Client: The target is an aconitase A/isopropylmalate dehydratase small subunit swivel domain-containing protein from Roseobacteraceae, possibly just one domain of it: MKIDGKTHAFGDKIDTDLLSPGAYMKGPINEMAKHCLEAVDPDFTNRAEPGDIVTAGFEFGTGSSREQAASCLILNGIGCVLARSFARIFYRNALNLGLPVMVCPTAHEIAPGTRLTVDPLAGTATEEGGRVHDCEPIPERLMDMVAAGGLIPYLEKTRIT

The starting design is a 73-residue minibinder: HLSPEEQEEQMLGAVPAYQRLMEKYPDNEKVRDALTDKFWEINLAYLAGKLELGGETAAERLEKIAEEVEAAQ

The predicted pose of the binder on its target:
Amino acid sequence: MKIDGKTHAFGDKIDTDLLSPGAYMKGPINEMAKHCLEAVDPDFTNRAEPGDIVTAGFEFGTGSSREQAASCLILNGIGCVLARSFARIFYRNALNLGLPVMVCPTAHEIAPGTRLTVDPLAGTATEEGGRVHDCEPIPERLMDMVAAGGLIPYLEKTRIT
Amino acid sequence: HLSPEEQEEQMLGAVPAYQRLMEKYPDNEKVRDALTDKFWEINLAYLAGKLELGGETAAERLEKIAEEVEAAQ
Repeated sequence: MKIDGKTHAFGDKIDTDLLSPGAYMKGPINEMAKHCLEAVDPDFTNRAEPGDIVTAGFEFGTGSSREQAASCLILNGIGCVLARSFARIFYRNALNLGLPVMVCPTAHEIAPGTRLTVDPLAGTATEEGGRVHDCEPIPERLMDMVAAGGLIPYLEKTRIT
Repeated sequence: HLSPEEQEEQMLGAVPAYQRLMEKYPDNEKVRDALTDKFWEINLAYLAGKLELGGETAAERLEKIAEEVEAAQ
């Protein structure tokens, strides 16, 4: 499975309050998602299109362990996240919810608005201009789960057999 | 040893147990961290076809780690 979209670039320590704002914690997730990353990019939710890619620096998803951080990205149509590093719990929540997330040491070098093609199995992110970024690949069995839409859809699919 | 079908059944029980426990401890980050670590360990073992539980259910392991971490605070 490959992801193709335009990049939305962010910095270091994009935390769970930026991704899933606490002011909307008591409301429905689809309302919270309208405010995803609003504090650092007021137009993010208006500009994000299905398949688009978030790039970031170190410690993406740091803060609380809430799954809503990954859910808000998914609800905005984000196809994957490339970051120089991830908070451990965010990384696992994202994969379990079917959002590809990949460590990309050069993620900060990708200019905003760049069209990328990401291959999670190969561990590559390729700019439209031809530059290839090496990322940590997602292992095949884990990617089978991610491609199914996460752990729950994966289990439901295998149980039918 | 668990058959593939038994491993799947264990995961089907583990998912709602994990969700219930995370909701039970909404502000206890040490418990939530331990739950996430244990759930990930179980998930990876399942995906590799190597889930072994030694007479426990996967749900019971999650409950046990949450209780142990909470009690240690």

Where does it sit?

Consultant: Its first two helices lie against a mostly helical site. The target offers hydrophobic side chains, including Ile89, Leu142, Leu151, Ile152 and Leu155, alongside positively charged Arg88, Arg92, Arg141 and Arg159 and a loop carrying Ser64 and Ser65. All structures and binding outcomes here are computed, not measured. Each trial is made on the best design so far, called the reference, and compared with it.

Client: The first trial is Glu9Trp + Asn43Tyr. Binder Glu9, in helix 1, forms a salt bridge with target Arg159. Binder Asn43, in helix 2, hydrogen-bonds to target Asn96 and touches Leu151.

Consultant: Predicted affinity decreases sharply, and the binder can no longer be placed reliably. Losing the salt bridge or crowding the interface with a ring could be responsible, but the two substitutions cannot be separated.

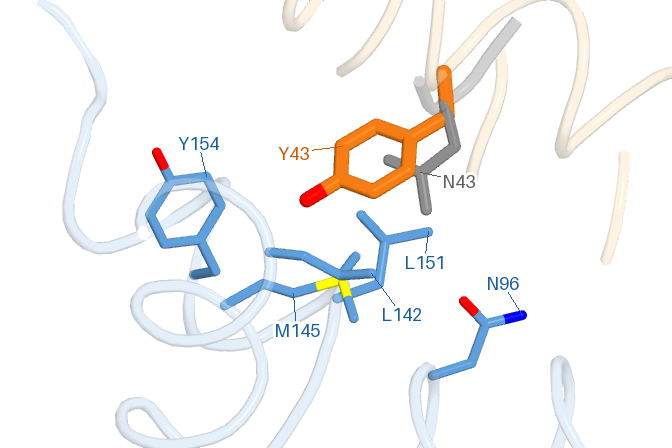
Asn43Tyr near target Asn96, Leu151 and Tyr154, with the old side chain gray, the new one orange and target residues blue. In every panel, a dashed line is a polar contact in that particular model; some don't hold up in repeat predictions, and the text doesn't count them.

Client: What about Asn43Thr + Glu70Arg? That is the same asparagine, plus a helix 3 glutamate with no steady target contact.

Consultant: Predicted affinity increases, so this becomes the reference. Thr43 keeps the contact with target Leu151 without the hydrogen bond to Asn96, and Arg70 stays off the interface. Threonine's methyl group may suit the leucine, though either substitution could account for the gain.

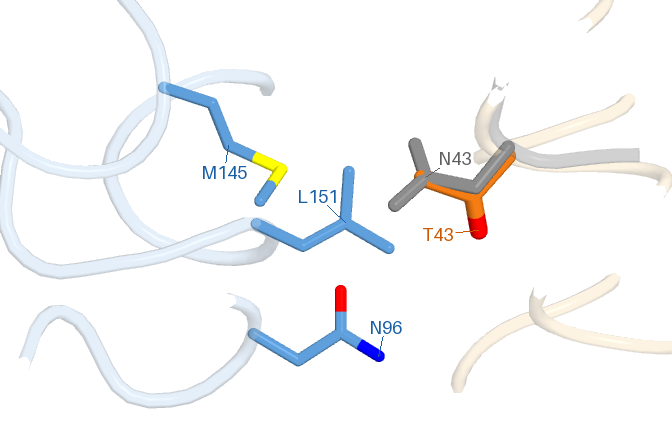
Asn43Thr with target Asn96, Met145 and Leu151.

Client: And Thr36Pro? This helix 2 threonine rests against target Ile89.

Consultant: There is a large decrease in predicted affinity. Pro36 still meets Ile89, and binder Arg32 gains a backbone hydrogen bond to target Ser65. Proline lacks the amide hydrogen that helical hydrogen bonding needs, so it probably distorts the main binding helix.

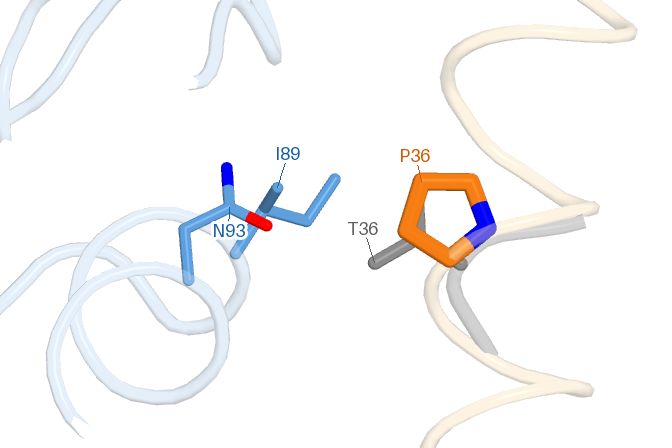
Thr36Pro with target Ile89 and Asn93.

Client: Next is Phe39Leu + Glu56Pro. Binder Phe39, in helix 2, lies against target Leu151, while Glu56 sits in a loop without a steady target contact.

Consultant: Predicted affinity decreases steeply, and no trustworthy binding arrangement emerges. Leucine may fill too little space beside Leu151, or proline may constrain the loop badly. This trial alone cannot say which.

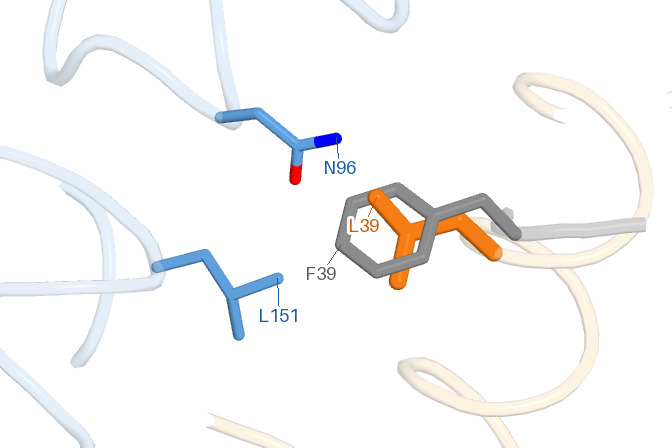
Phe39Leu with target Asn96 and Leu151.

Client: How does Val31Ile fare? The valine is in helix 2 and has no lasting contact with the target.

Consultant: It decreases predicted affinity. Ile31 makes no steady contact either, but binder Val15 loses touch with target Leu151. The extra methylene might shift how the binder's helices fit together.

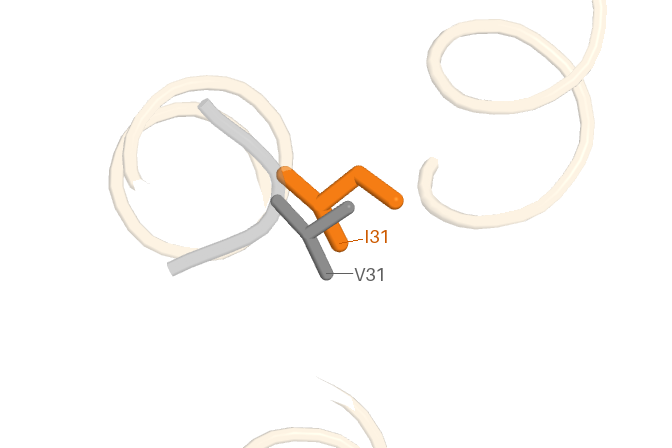
Val31Ile, with no target residue close enough to be drawn.

Client: Then Ala48Trp, where the helix 2 alanine only grazes target Arg141?

Consultant: Predicted affinity increases, and Trp48 joins the reference. It reaches target Pro139, Arg141 and Leu142. The broad indole ring probably covers surface that alanine leaves exposed, and such rings sit well against proline and the long side chain of arginine.

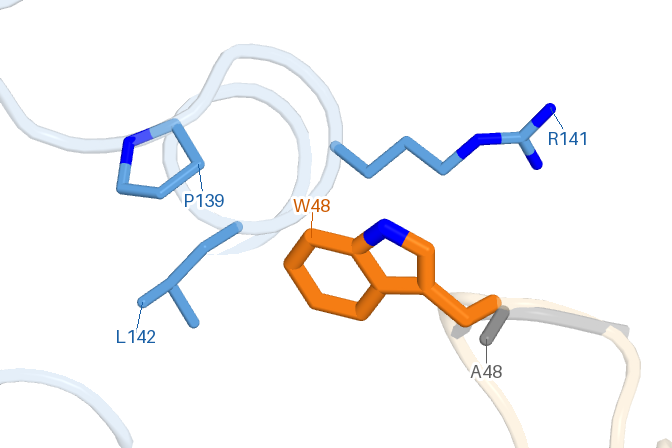
Ala48Trp with target Pro139, Arg141 and Leu142.

Client: Consider Tyr46Phe + Trp48Ala. Binder Tyr46, in helix 2, contacts target Tyr154 and Leu155, and Trp48 has the contacts you just described.

Consultant: The pair brings a decrease in predicted affinity. Phe46 retains both neighbours, but Ala48 hardly reaches Arg141, and binder Leu47 loses its backbone hydrogen bond to that arginine. Given the previous trial, removing tryptophan is a plausible cause. The effect of losing tyrosine's hydroxyl remains unresolved.

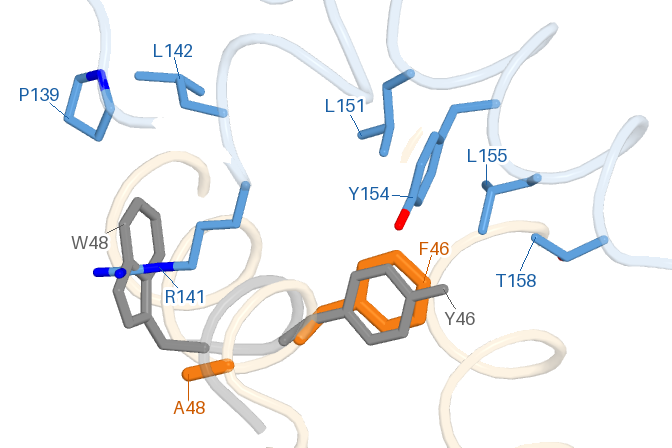
Tyr46Phe + Trp48Ala with target residues including Pro139, Arg141, Tyr154 and Leu155.

Client: What happens with Tyr46Leu, at that same position against target Tyr154 and Leu155?

Consultant: Predicted affinity decreases greatly. Leu46 only brushes Leu151 and Leu155 and no longer meets Tyr154, while binder Met11 loses its contact with Leu151. Since phenylalanine preserves the local contacts, the reach and flat face of a ring seem to matter more than hydrophobicity alone.

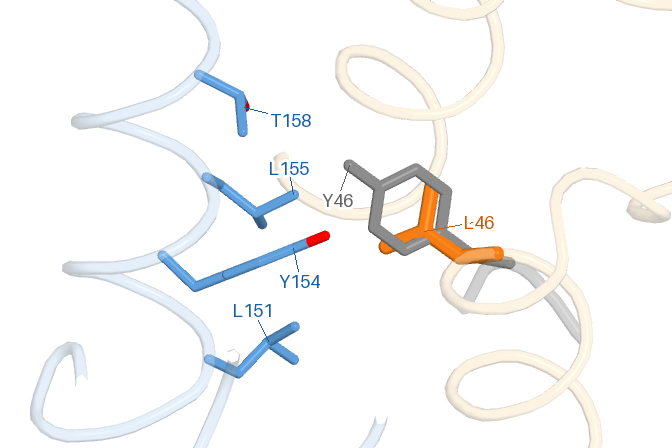
Tyr46Leu with target Leu151, Tyr154, Leu155 and Thr158.

Client: And the binder's Glu63Leu? This helix 3 glutamate has no steady partner on the target.

Consultant: The decrease in predicted affinity is large. Leu63 also stays off the interface, yet binder Met11 again loses target Leu151. An indirect effect on the binder's fold is possible, but the contacts do not explain so big a change.

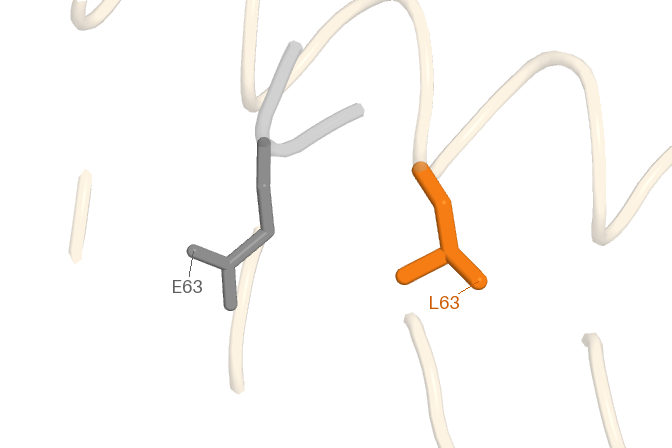
Glu63Leu, with the old binder laid onto the new pose and no target residue close enough to be drawn.

Client: Now Phe39Leu by itself, replacing the ring that lies against target Leu151.

Consultant: Predicted affinity again decreases sharply, with no reliable placement of the binder. So this substitution is damaging even without the loop proline. The phenyl ring probably fills space beside Leu151 that the smaller, branched leucine cannot.

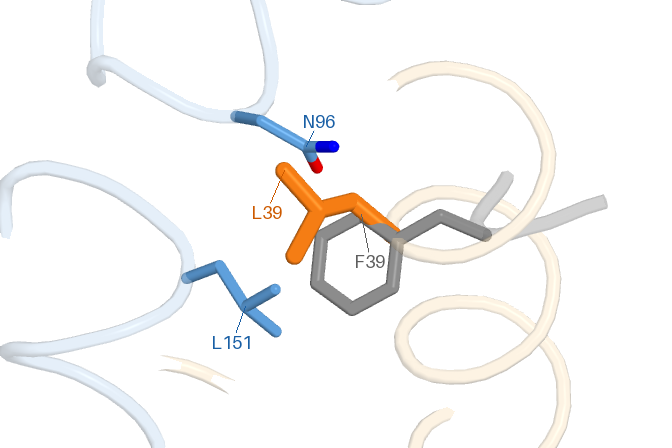
Phe39Leu with target Asn96 and Leu151.

Client: What of Glu29Trp? This helix 2 glutamate touches target Ser64 and hydrogen-bonds to both the side chain and backbone of Ser65.

Consultant: Here predicted affinity decreases. Trp29 rests against target Gly63 instead, and those hydrogen bonds are gone. The serine loop appears to prefer an acceptor such as a carboxylate to a bulky ring.

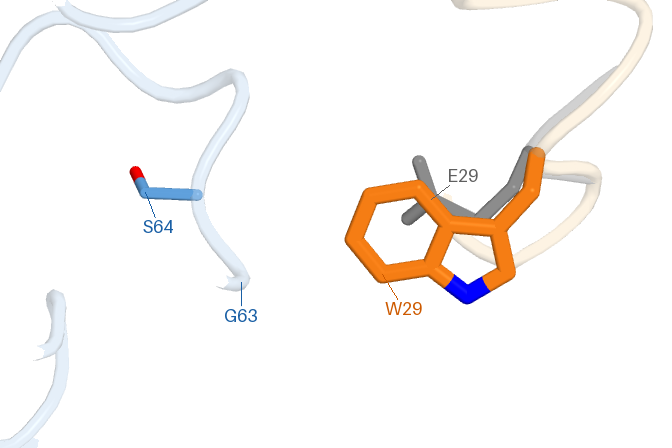
Glu29Trp with target Gly63 and Ser64, the old binder laid onto the new pose.

Client: How about Asp33Ser? In the starting design this helix 2 aspartate forms a salt bridge with target Arg88, but in the reference it just skims Ile89.

Consultant: Predicted affinity decreases, although Ser33 skims Ile89 in much the same way. The contacts offer no clear explanation.

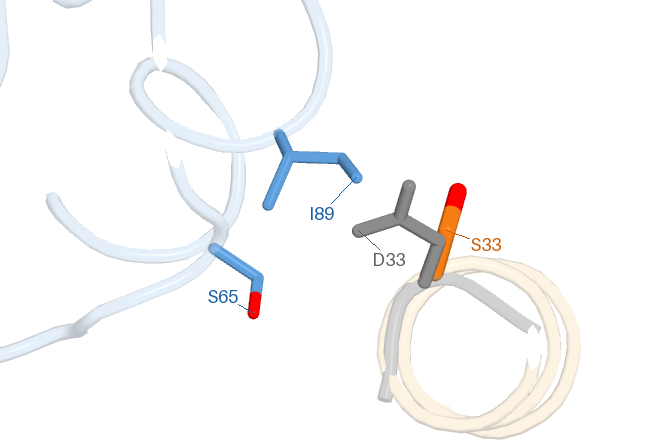
Asp33Ser with target Ser65 and Ile89.

Client: Next comes Glu5Ala + Glu56Pro, in helix 1 and the loop respectively. Neither glutamate contacts the target steadily.

Consultant: Together they decrease predicted affinity substantially. Neither new residue gains a steady contact. Proline could strain the loop, or losing negative charge could matter against this arginine-rich site, but neither substitution is isolated.

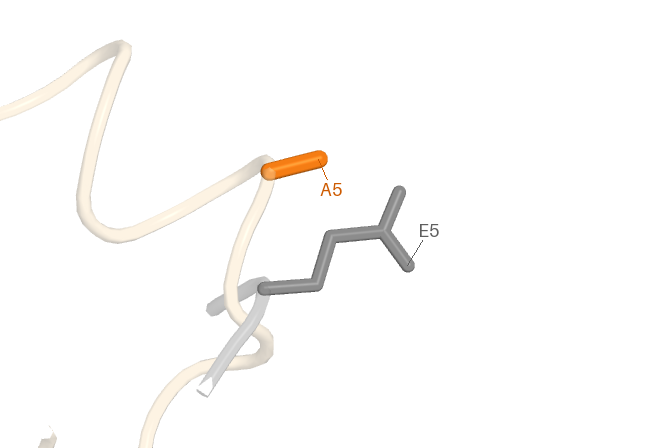
Glu5Ala, with no target residue close enough to be drawn.

Client: And Glu8His? This helix 1 glutamate touches target Thr158 and hydrogen-bonds to it.

Consultant: An increase in predicted affinity makes this the new reference. His8 keeps a hydrogen bond to Thr158, adds one to the backbone of target Leu155, and nestles against Leu155, Thr158 and Arg159. Imidazole offers a flat surface and can donate a hydrogen bond, which a carboxylate cannot, so it probably suits this spot better.

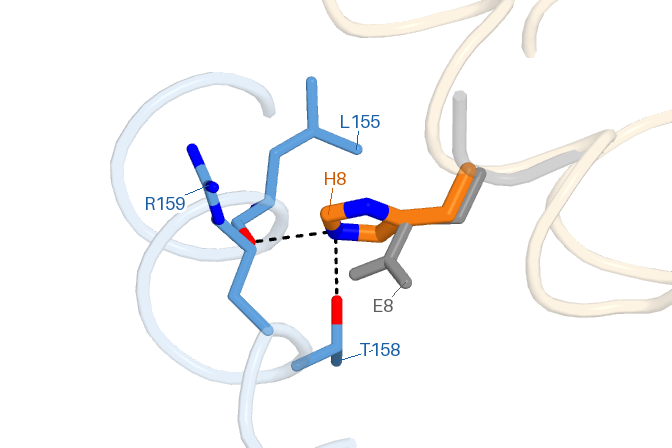
Glu8His with target Leu155, Thr158 and Arg159.

Client: What does Asp33Asn do? In the current reference, the aspartate sits against target Ile89.

Consultant: Predicted affinity is essentially unchanged, and the reference keeps aspartate. Asn33 makes only glancing contact with target Arg88 and Ile89. Negative charge therefore seems dispensable here. Asparagine preserves aspartate's size and shape, which may be why it is tolerated where serine is not.

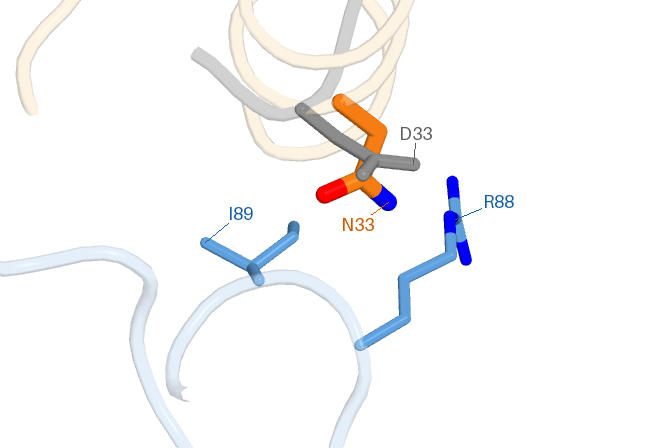
Asp33Asn with target Arg88 and Ile89.

Client: Then Ala34Gly, at a helix 2 position with no steady target contact?

Consultant: It leaves predicted affinity about the same and is not carried forward. Gly34 makes no steady contact either. Glycine tends to loosen helices, but any such cost does not show here.

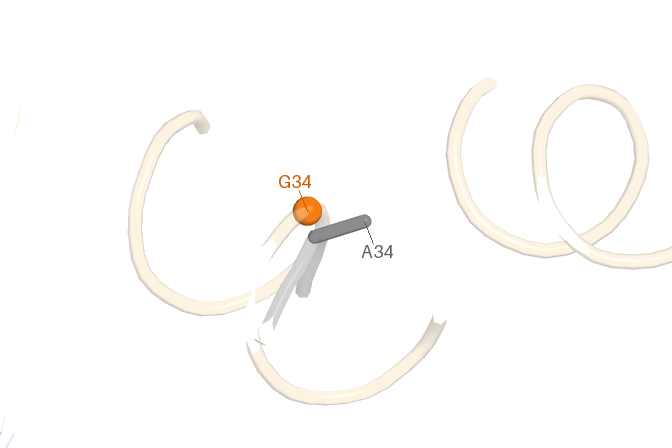
Ala34Gly, with no target residue close enough to be drawn.

Client: How does Val15Ser compare? This helix 1 valine fits against target Leu151 and Ile152.

Consultant: Predicted affinity decreases by a wide margin. Ser15 scarcely reaches either residue, and binder Thr43 also loses Leu151. A small polar side chain probably leaves this hydrophobic patch poorly covered and loosens the packing around it.

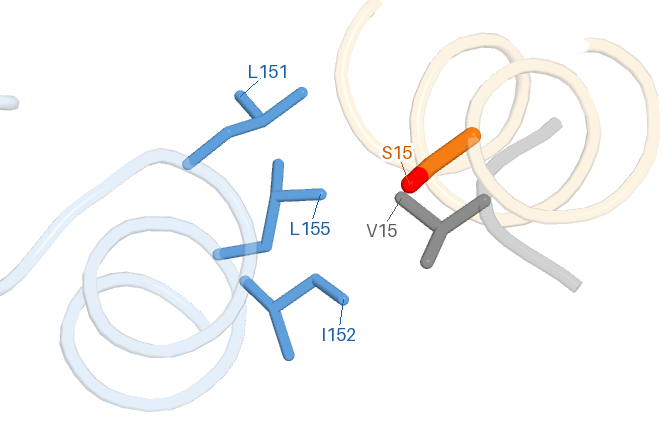
Val15Ser with target Leu151, Ile152 and Leu155.

Client: And the binder's Glu67Lys? It is in helix 3, without a steady target contact.

Consultant: Predicted affinity holds about level, so the reference stands. Lys67 stays off the interface. Elsewhere, binder Glu5 and His8 pick up contact with target Ile160, and His8 hydrogen-bonds to the backbone of Thr158, with no evident net benefit.

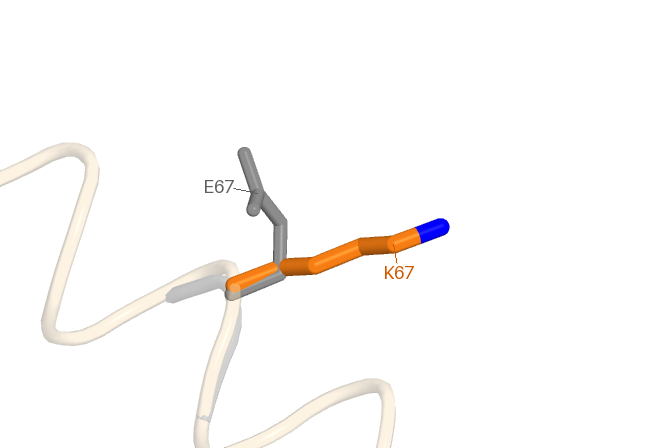
Glu67Lys, with no target residue close enough to be drawn.

Client: Which design is best overall?

Consultant: The one carrying Glu8His + Asn43Thr + Ala48Trp + Glu70Arg. Its predicted affinity increases greatly over the start, and its interface is modelled with confidence.

Its sequence is: HLSPEEQHEQMLGAVPAYQRLMEKYPDNEKVRDALTDKFWEITLAYLWGKLELGGETAAERLEKIAEEVRAAQ

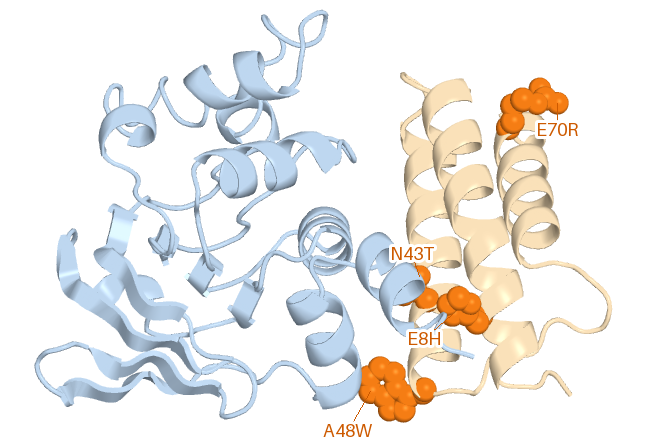
The whole final complex, with the target pale blue, the binder pale orange and side chains that differ from the start as orange spheres.

Client: So what does this target want from a binder?

Consultant: The predictions favor close hydrophobic packing around target Leu151, Ile152, Tyr154 and Leu155. On the binder, that means nonpolar Val15 and aromatic rings at 39 and 46, with Met11, Leu12 and Thr43 alongside. At the edges, they favor a large ring at 48 against target Pro139 and Arg141, a hydrogen-bonding histidine at 8 against Leu155 and Thr158, and an acceptor such as Glu29 for Ser65. Aspartate or asparagine serves at 33.

Other binder contacts persist but are never substituted: Arg32 hydrogen-bonds to target Ser65, Asp37 forms salt bridges with Arg88 and Arg92, Trp40 lies against Arg92, Leu95, Asn96 and Leu142, and Leu47 meets Leu142, Met145 and Tyr154.

The predictions disfavor leucine in place of the rings at 39 and 46, serine at 15 or 33, tryptophan at 29, and proline at 36 within the binding helix. Positions off the interface also need care, since both Val31Ile and Glu63Leu decrease predicted affinity without any steady target contact of their own.